The target is a PDZ domain-containing protein from Ovalentaria.

Target sequence, possibly a single domain: MERRGRAGLQPAGAGEGGGWVLVEARLQGGAPWGFTVQGGLEHGQPLIISKVEEGGKADSVERPLLAGDEIIIINGVELSGYRQEAIALIKGSFKTLQLTVRRFLSTYFSCHLVKSGENSSFL

Starting nanobody, numbered sequentially: QVKLEESGGGLVQAGGSLRLSCAASGSTDNIQSMGWFRQAPGKEREFVADIFLEINRTYYADSVKGRFTIYRDNYKNTVYLQMNSLKPEDTAVYYCNAVDAKEERQYWGQGTQVTVSS

Predicted structure:
């Protein structure tokens, strides 16, 4: 399979976007872990990674965390979805932090779907 | 390598119910999730629901939340979509989807038509 820059770029003829995967990340060395979160069930929203520090621990593992990832399991504990619970679990981690996140599986790079009412031609 | 067989579609009046089934066969050991997408004429395929099999966690599109329920047979590679309180807007071809996490590859069924008359 040819790589086309971003993970979303596809070989010709493939129509395979639209699913989600679970990604496990294992961070080591203690805080700071190098990411921020937003949302949470307190506000009727999923708990989403909002930023990953370039070069930080979350960015430097084999499968890095990405902005947009939904955190669903921390250190083997399935979250209820409340942000305060997630923060407590993360702050309770000493040398290691294991996260399972739900990630959107993108299959194209140069087609941006953000332009409303206009077809993108960035292929 | 993975085959998905869908069933349970049909014609139903608004307010009615249907149950879709999707059975996966073949090389299923690495299937992480199964789910449903739908496509109405002239529209893009849209997500409906999925279930992550190992952790038994479900997700739904906002448009179906509270009306549709996805669940699995614990012993078989079969998932179901119970669709209640159907609306004409639910009319579409429903496709089963399975995701192989190891290869990040998706498989699709042939589709089953659901038609909700007013």

All structures and effects described here are model predictions, and none has been tested by experiment.

## Trial 1: glutamine 106 to serine

The binder's Gln106, in CDR3, hydrogen-bonds to the backbone of target Glu16 and rests against Leu105. The predicted affinity conferred by serine far exceeds that of the starting design, so this variant becomes the parent, the best design so far and the base for further mutations.

Ser106 bonds to the target's Gly18 backbone instead, and the pose shifts. Binder Ser33 gains a hydrogen bond to the Trp20 backbone, while binder Phe37 moves from Gly18 to Gly19 and Phe104. The shorter side chain probably lets the nanobody settle closer to this glycine-rich strand.

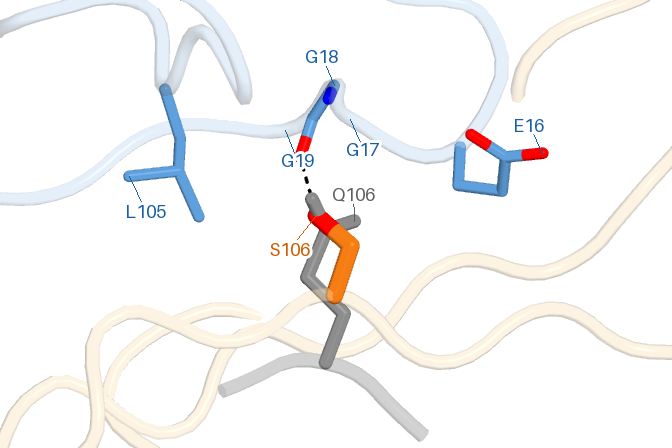
Glutamine 106 (gray) to serine (orange), with target Glu16, Gly17, Gly18, Gly19 and Leu105 in blue. Only one of the repeated predictions is pictured each time, with dashes for its possible hydrogen bonds; only those that persist from model to model count as bonds in the text.

## Trial 2: tyrosine 59 to histidine

Tyr59, in CDR2, lies against target Ile72 and Arg102. Built from the parent, the histidine variant is predicted to be the weaker binder.

His59 hydrogen-bonds to Arg102 but leaves Ile72, and binder Asp50 loses contact with target Trp20. The smaller ring may lack tyrosine's reach across this surface.

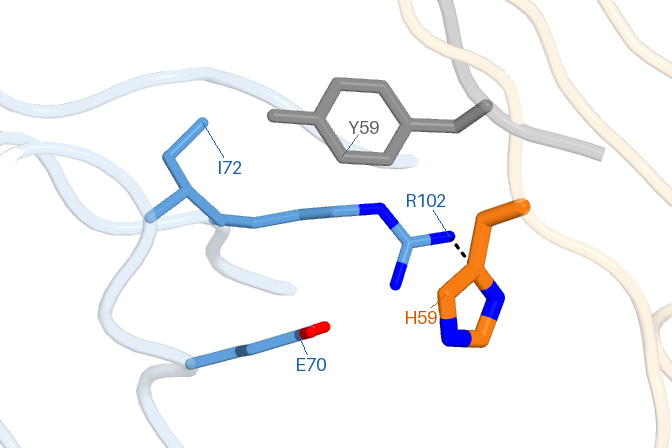
Tyrosine 59 to histidine, with target Glu70, Ile72 and Arg102.

## Trial 3: serine 33 to glycine

Ser33, in CDR1, hydrogen-bonds to the backbone of target Trp20. In the model, glycine appears detrimental to binding.

Gly33 makes no lasting contact. Losing the hydroxyl likely removes an anchor to the strand, and glycine may also loosen the loop.

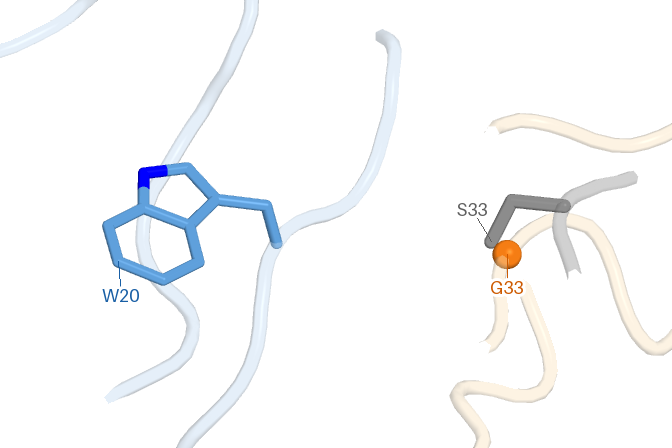
Serine 33 to glycine, with target Trp20.

## Trial 4: phenylalanine 52 to isoleucine

Phe52, in CDR2, touches target Trp20, Val21, Leu22 and Arg102. For predicted binding, isoleucine is beneficial, and the variant becomes the parent.

Ile52 keeps only Leu22, but other binder residues adjust. Phe37 trades Gly19 and Phe104 for Trp20, Arg57 bonds to the Leu79 backbone, and Tyr59 bonds to Glu70. A more compact hydrophobic side chain seems to give its neighbors room to engage.

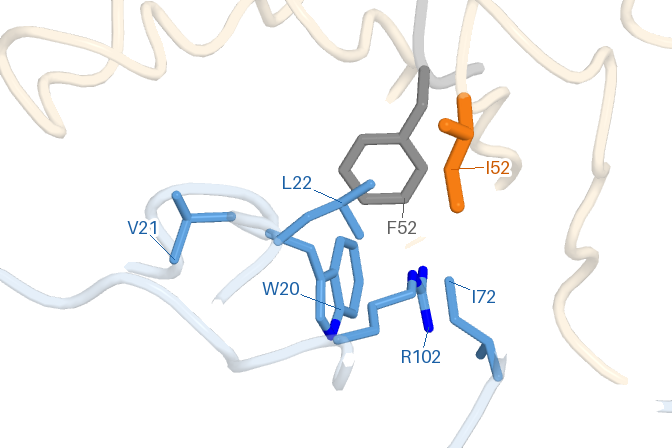
Phenylalanine 52 to isoleucine, with target Trp20, Val21, Leu22, Ile72 and Arg102.

## Trial 5: asparagine 97 to proline

Asn97, at the base of CDR3, only grazes target Gly18 and Gly19. Judged against the parent, the proline variant's modelled hold is far looser.

Pro97 has no stable contact, but so small a loss hardly explains the result. Proline lacks a backbone NH and may distort the strand leading into CDR3.

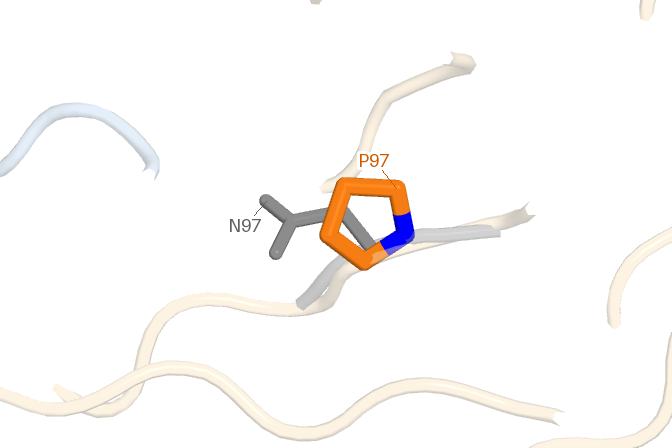
Asparagine 97 to proline, with the old binder overlaid on the new pose and no target residue near enough to draw.

## Trial 6: tyrosine 59 to arginine

The binder's Tyr59 now hydrogen-bonds to target Glu70 and lies against both it and Arg102. The computed affinity conferred by arginine trails the parent's by a wide margin.

The model cannot place the variant reliably. Arginine could in principle pair with Glu70, but it gives up the ring and would bring positive charge beside Arg102.

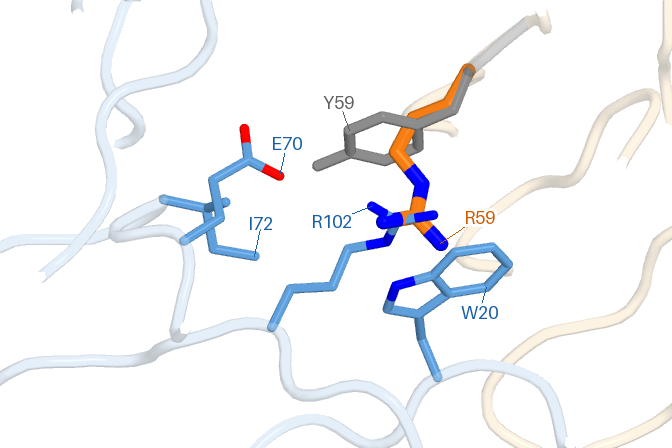
Tyrosine 59 to arginine, overlaid on the earlier pose, with target Trp20, Glu70, Ile72 and Arg102.

## Trial 7: aspartate 50 to tyrosine

Asp50, in CDR2, forms a salt bridge with target Arg102 and touches Trp20. The tyrosine variant is expected to be a much weaker binder than its parent.

No dependable binding arrangement emerges. Tyrosine cannot form the salt bridge, and its ring may crowd Trp20.

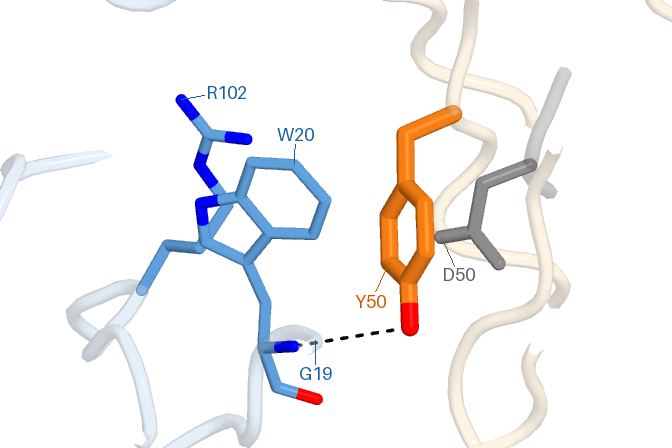
Aspartate 50 to tyrosine, with target Gly19, Trp20 and Arg102.

## Trial 8: aspartate 50 to lysine

The same binder aspartate, paired with target Arg102 beside Trp20, becomes positively charged. Lysine appears highly detrimental to predicted binding.

The pose is again uncertain, and lysine would probably repel Arg102. Both replacements remove the negative charge and add size, suggesting that this site needs a short acid.

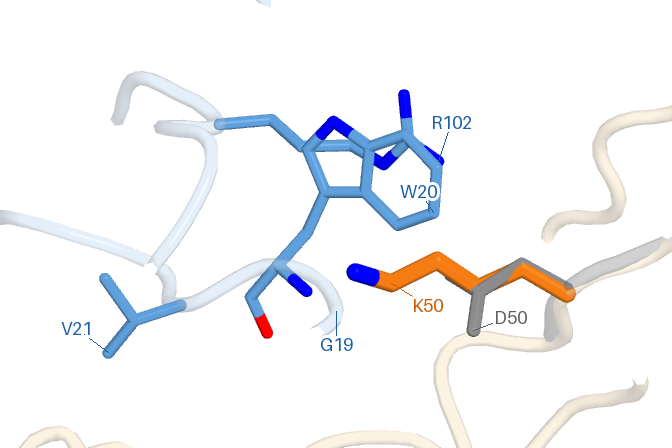
Aspartate 50 to lysine, overlaid on the earlier pose, with target Gly19, Trp20, Val21 and Arg102.

## Trial 9: valine 99 to phenylalanine

Val99, in CDR3, sits against target Gly19, Trp20 and Val21. For modelled binding, phenylalanine is strongly detrimental.

The variant finds no convincing fit. With valine already close to the strand, there is probably no space for an aromatic ring.

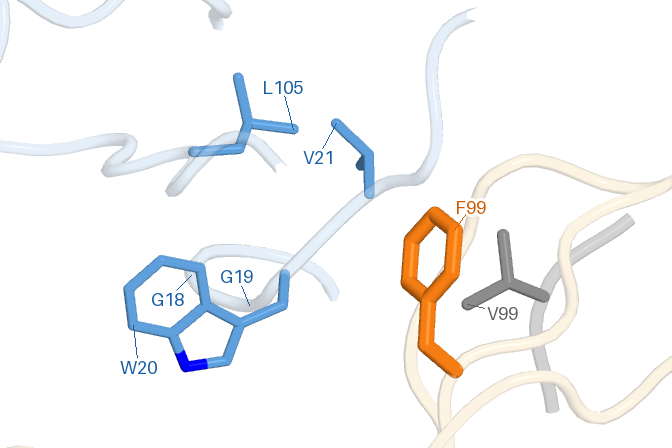
Valine 99 to phenylalanine, with target Gly18, Gly19, Trp20, Val21 and Leu105.

## Trial 10: tyrosine 59 to phenylalanine

This mutation removes only the hydroxyl of binder Tyr59, which bonds to target Glu70 and lies against Arg102. Compared with the parent, the variant's predicted hold is much looser.

Phe59 touches Ile72 and Arg102 but loses Glu70. Binder Arg57 loses its bond to Leu79, and binder Phe37 regains Gly19 and Phe104. The hydroxyl likely helps hold CDR2 in place, since neither histidine, arginine nor phenylalanine matches tyrosine.

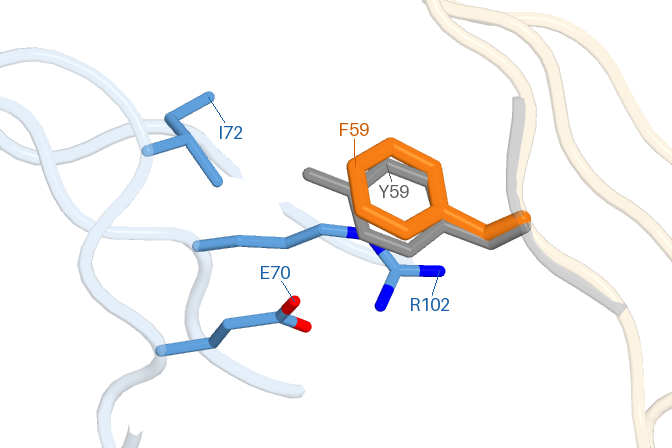
Tyrosine 59 to phenylalanine, with the old binder overlaid on the new pose and target Glu70, Ile72 and Arg102.

## Trial 11: glutamate 104 to aspartate

Glu104, in CDR3, forms a salt bridge with target Arg63 and touches Val21. The affinity predicted with aspartate falls far below the parent's.

The salt bridge survives, but the Val21 contact goes and the pose shifts, bringing binder Ile55 against target Glu78. The shorter acid may have to pull the nanobody out of position to reach Arg63.

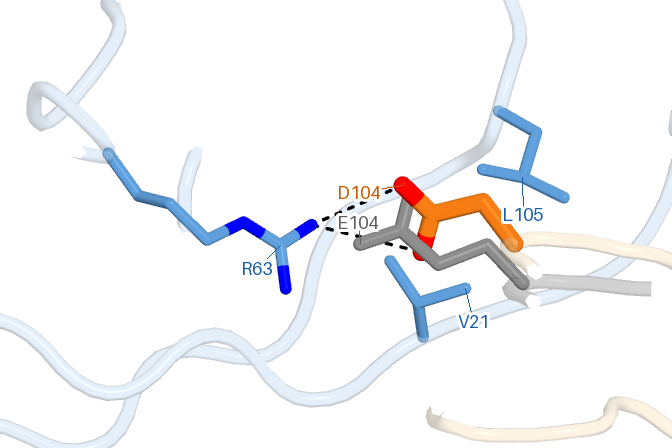
Glutamate 104 to aspartate, with target Val21, Arg63 and Leu105.

## Trial 12: isoleucine 55 to valine

Ile55, in CDR2, just brushes target Glu78. Built from the parent, the valine variant is computed to be by far the weaker binder.

Val55 lightly touches Ile72, Ile73 and Glu78. Binder Ile52 and Ser106 gain contacts with Arg102 and Gly17, respectively, while binder Glu104 leaves Val21. These modest changes do not explain so large a drop.

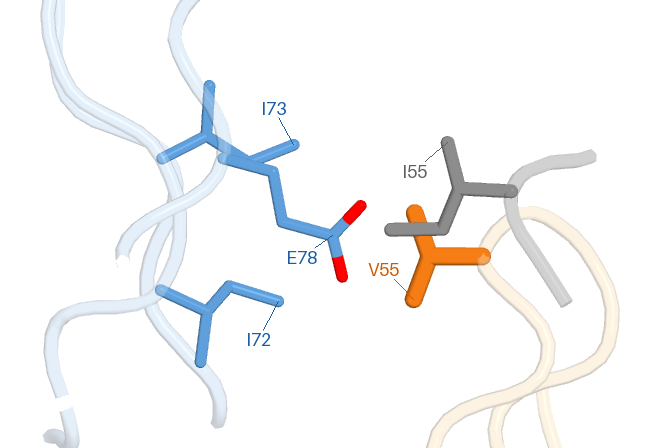
Isoleucine 55 to valine, with target Ile72, Ile73 and Glu78.

## Trial 13: alanine 101 to proline

Ala101, in CDR3, has only marginal contact with target Val21. Proline appears severely detrimental to binding in the prediction.

The model settles on no clear pose. Proline's restricted backbone may bend CDR3 away from the shape that fits the target.

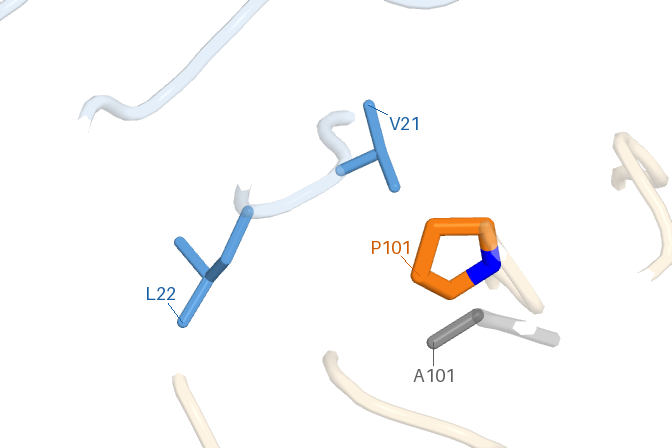
Alanine 101 to proline, overlaid on the earlier pose, with target Val21 and Leu22.

## Trial 14: serine 106 to lysine

The binder's Ser106 hydrogen-bonds to the backbone of target Gly18. For expected binding, lysine is very detrimental.

The variant cannot be positioned with confidence. Lysine is long, like the original glutamine, and both results suggest that the close approach to the glycines calls for a small residue.

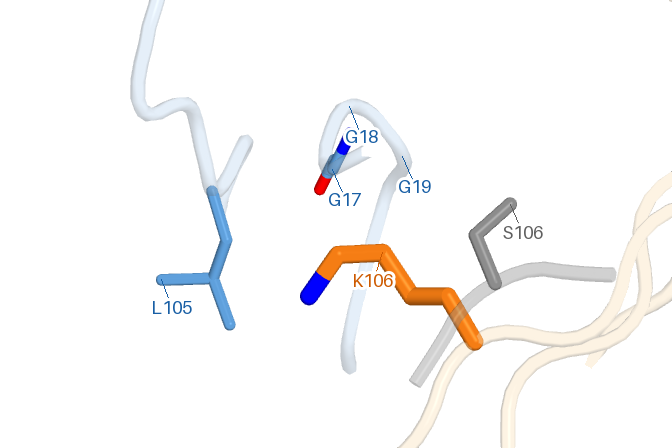
Serine 106 to lysine, with target Gly17, Gly18, Gly19 and Leu105.

## Trial 15: isoleucine 52 to glutamate

The binder's Ile52 rests against target Leu22. Judged against the parent, the glutamate variant's computed hold is far looser.

No reliable pose is found. Burying a charge against leucine is probably costly, even with target Arg102 nearby.

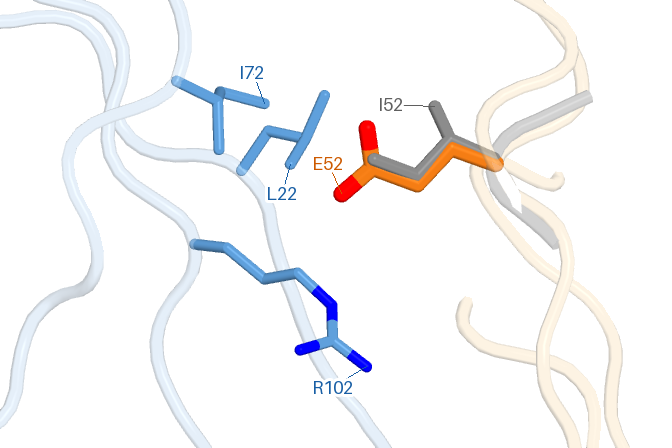
Isoleucine 52 to glutamate, overlaid on the earlier pose, with target Leu22, Ile72 and Arg102.

## Trial 16: valine 99 to alanine

The binder's Val99 contacts target Gly19, Trp20 and Val21. The predicted affinity conferred by alanine exceeds the parent's, and this variant becomes the new parent.

Ala99 touches Gly19 and Leu105. Binder Asn97 gains a hydrogen bond to the Gly19 backbone, Ala101 meets Val21, and Ser106 meets Gly17. Binder Glu104 and Trp108 lose contacts with Val21 and Gly18, respectively. Given the phenylalanine result, less bulk likely lets CDR3 lie closer along the strand.

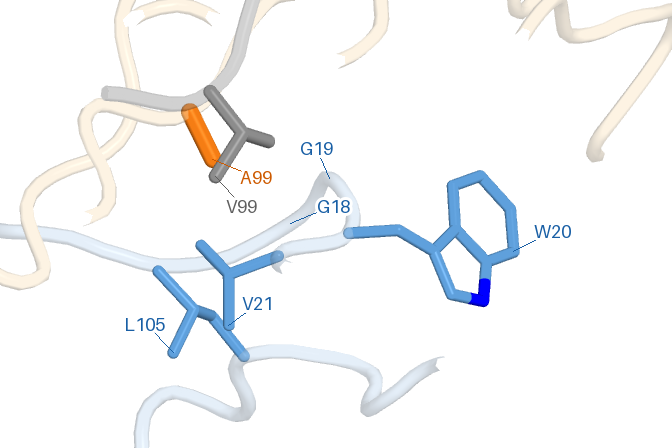
Valine 99 to alanine, with the old binder overlaid on the new pose and target Gly18, Gly19, Trp20, Val21 and Leu105.

## Trial 17: lysine 102 to leucine

Lys102, in CDR3, makes no persistent contact with the target. The leucine variant is predicted to be neither appreciably stronger nor weaker than the parent, which is kept.

Leu102 also stays clear of the target, so the position probably faces solvent.

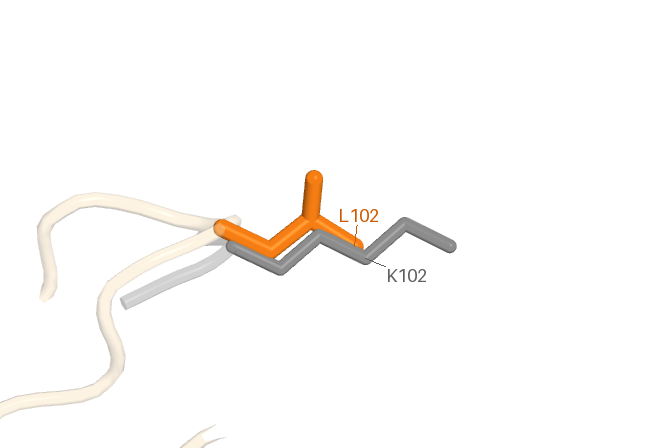
Lysine 102 to leucine, with no target residue near enough to draw.

## Trial 18: glutamine 32 to arginine

Gln32, in CDR1, rests against target Leu22 and hydrogen-bonds to its backbone. In the model, arginine appears highly detrimental to binding.

Arg32 still touches Leu22 and gains a salt bridge with Glu24, but the backbone bond goes and the pose shifts. Binder Ser33 and Asp50 lose their Trp20 contacts, and Arg57 loses a salt bridge with Glu70. New contacts from binder Phe37, Ile52 and Ala99 apparently do not compensate. Reaching Glu24 may drag CDR1 out of register with the strand.

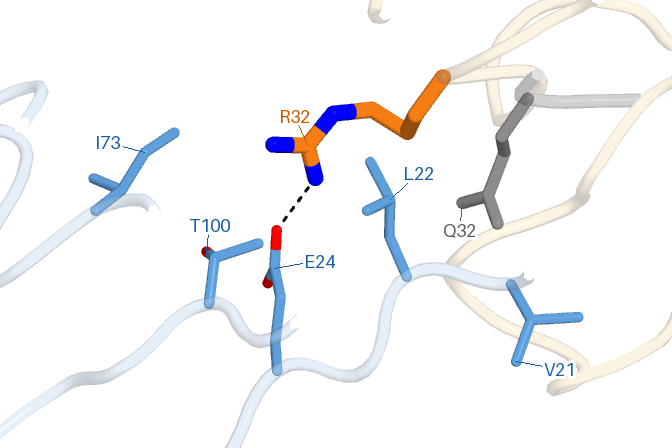
Glutamine 32 to arginine, with target Val21, Leu22, Glu24, Ile73 and Thr100.

## What the target wants

The best design comes from trial 16 and carries glutamine 106 to serine, phenylalanine 52 to isoleucine and valine 99 to alanine. Its interface is modelled with confidence, and its predicted binding is far better than the starting design's.

Final sequence: QVKLEESGGGLVQAGGSLRLSCAASGSTDNIQSMGWFRQAPGKEREFVADIILEINRTYYADSVKGRFTIYRDNYKNTVYLQMNSLKPEDTAVYYCNAADAKEERSYWGQGTQVTVSS

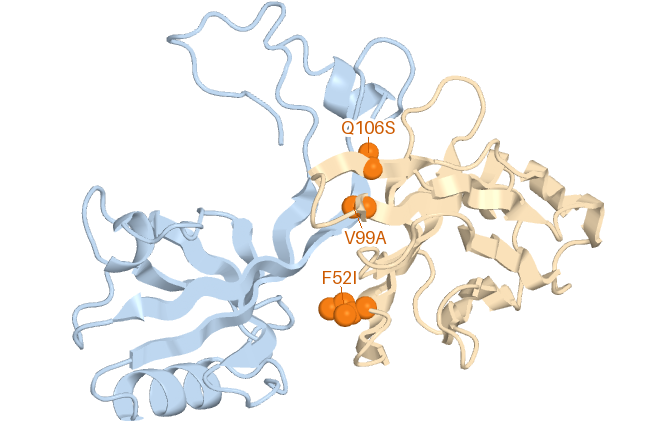
The final complex, with the target pale blue, the binder pale orange and the mutated side chains as orange spheres.

The predictions favor a close fit along the target's Gly17 to Leu22 stretch. Binder Gln32, Ser33, Asn97 and Trp108 hydrogen-bond to its backbone, Phe37 and Phe47 cover Trp20, and Ala101 meets Val21. Small side chains are preferred at binder positions 99 and 106, and a compact hydrophobic one at 52, against Leu22.

Around that strand, the models favor polar partners of the right length: binder Asp50 for target Arg102, Glu104 for Arg63, and the Tyr59 hydroxyl for Glu70. Binder Arg57 pairs with Glu70 and Glu78 in the final model, though no trial mutates it. Isoleucine is preferred to valine at 55 for unclear reasons, while position 102 tolerates leucine.

The predictions argue against bulk at 99 or 106, charge at 52, loss of the acid at 50, proline at 97 or 101, and trading a backbone hydrogen bond at 32 for a peripheral salt bridge.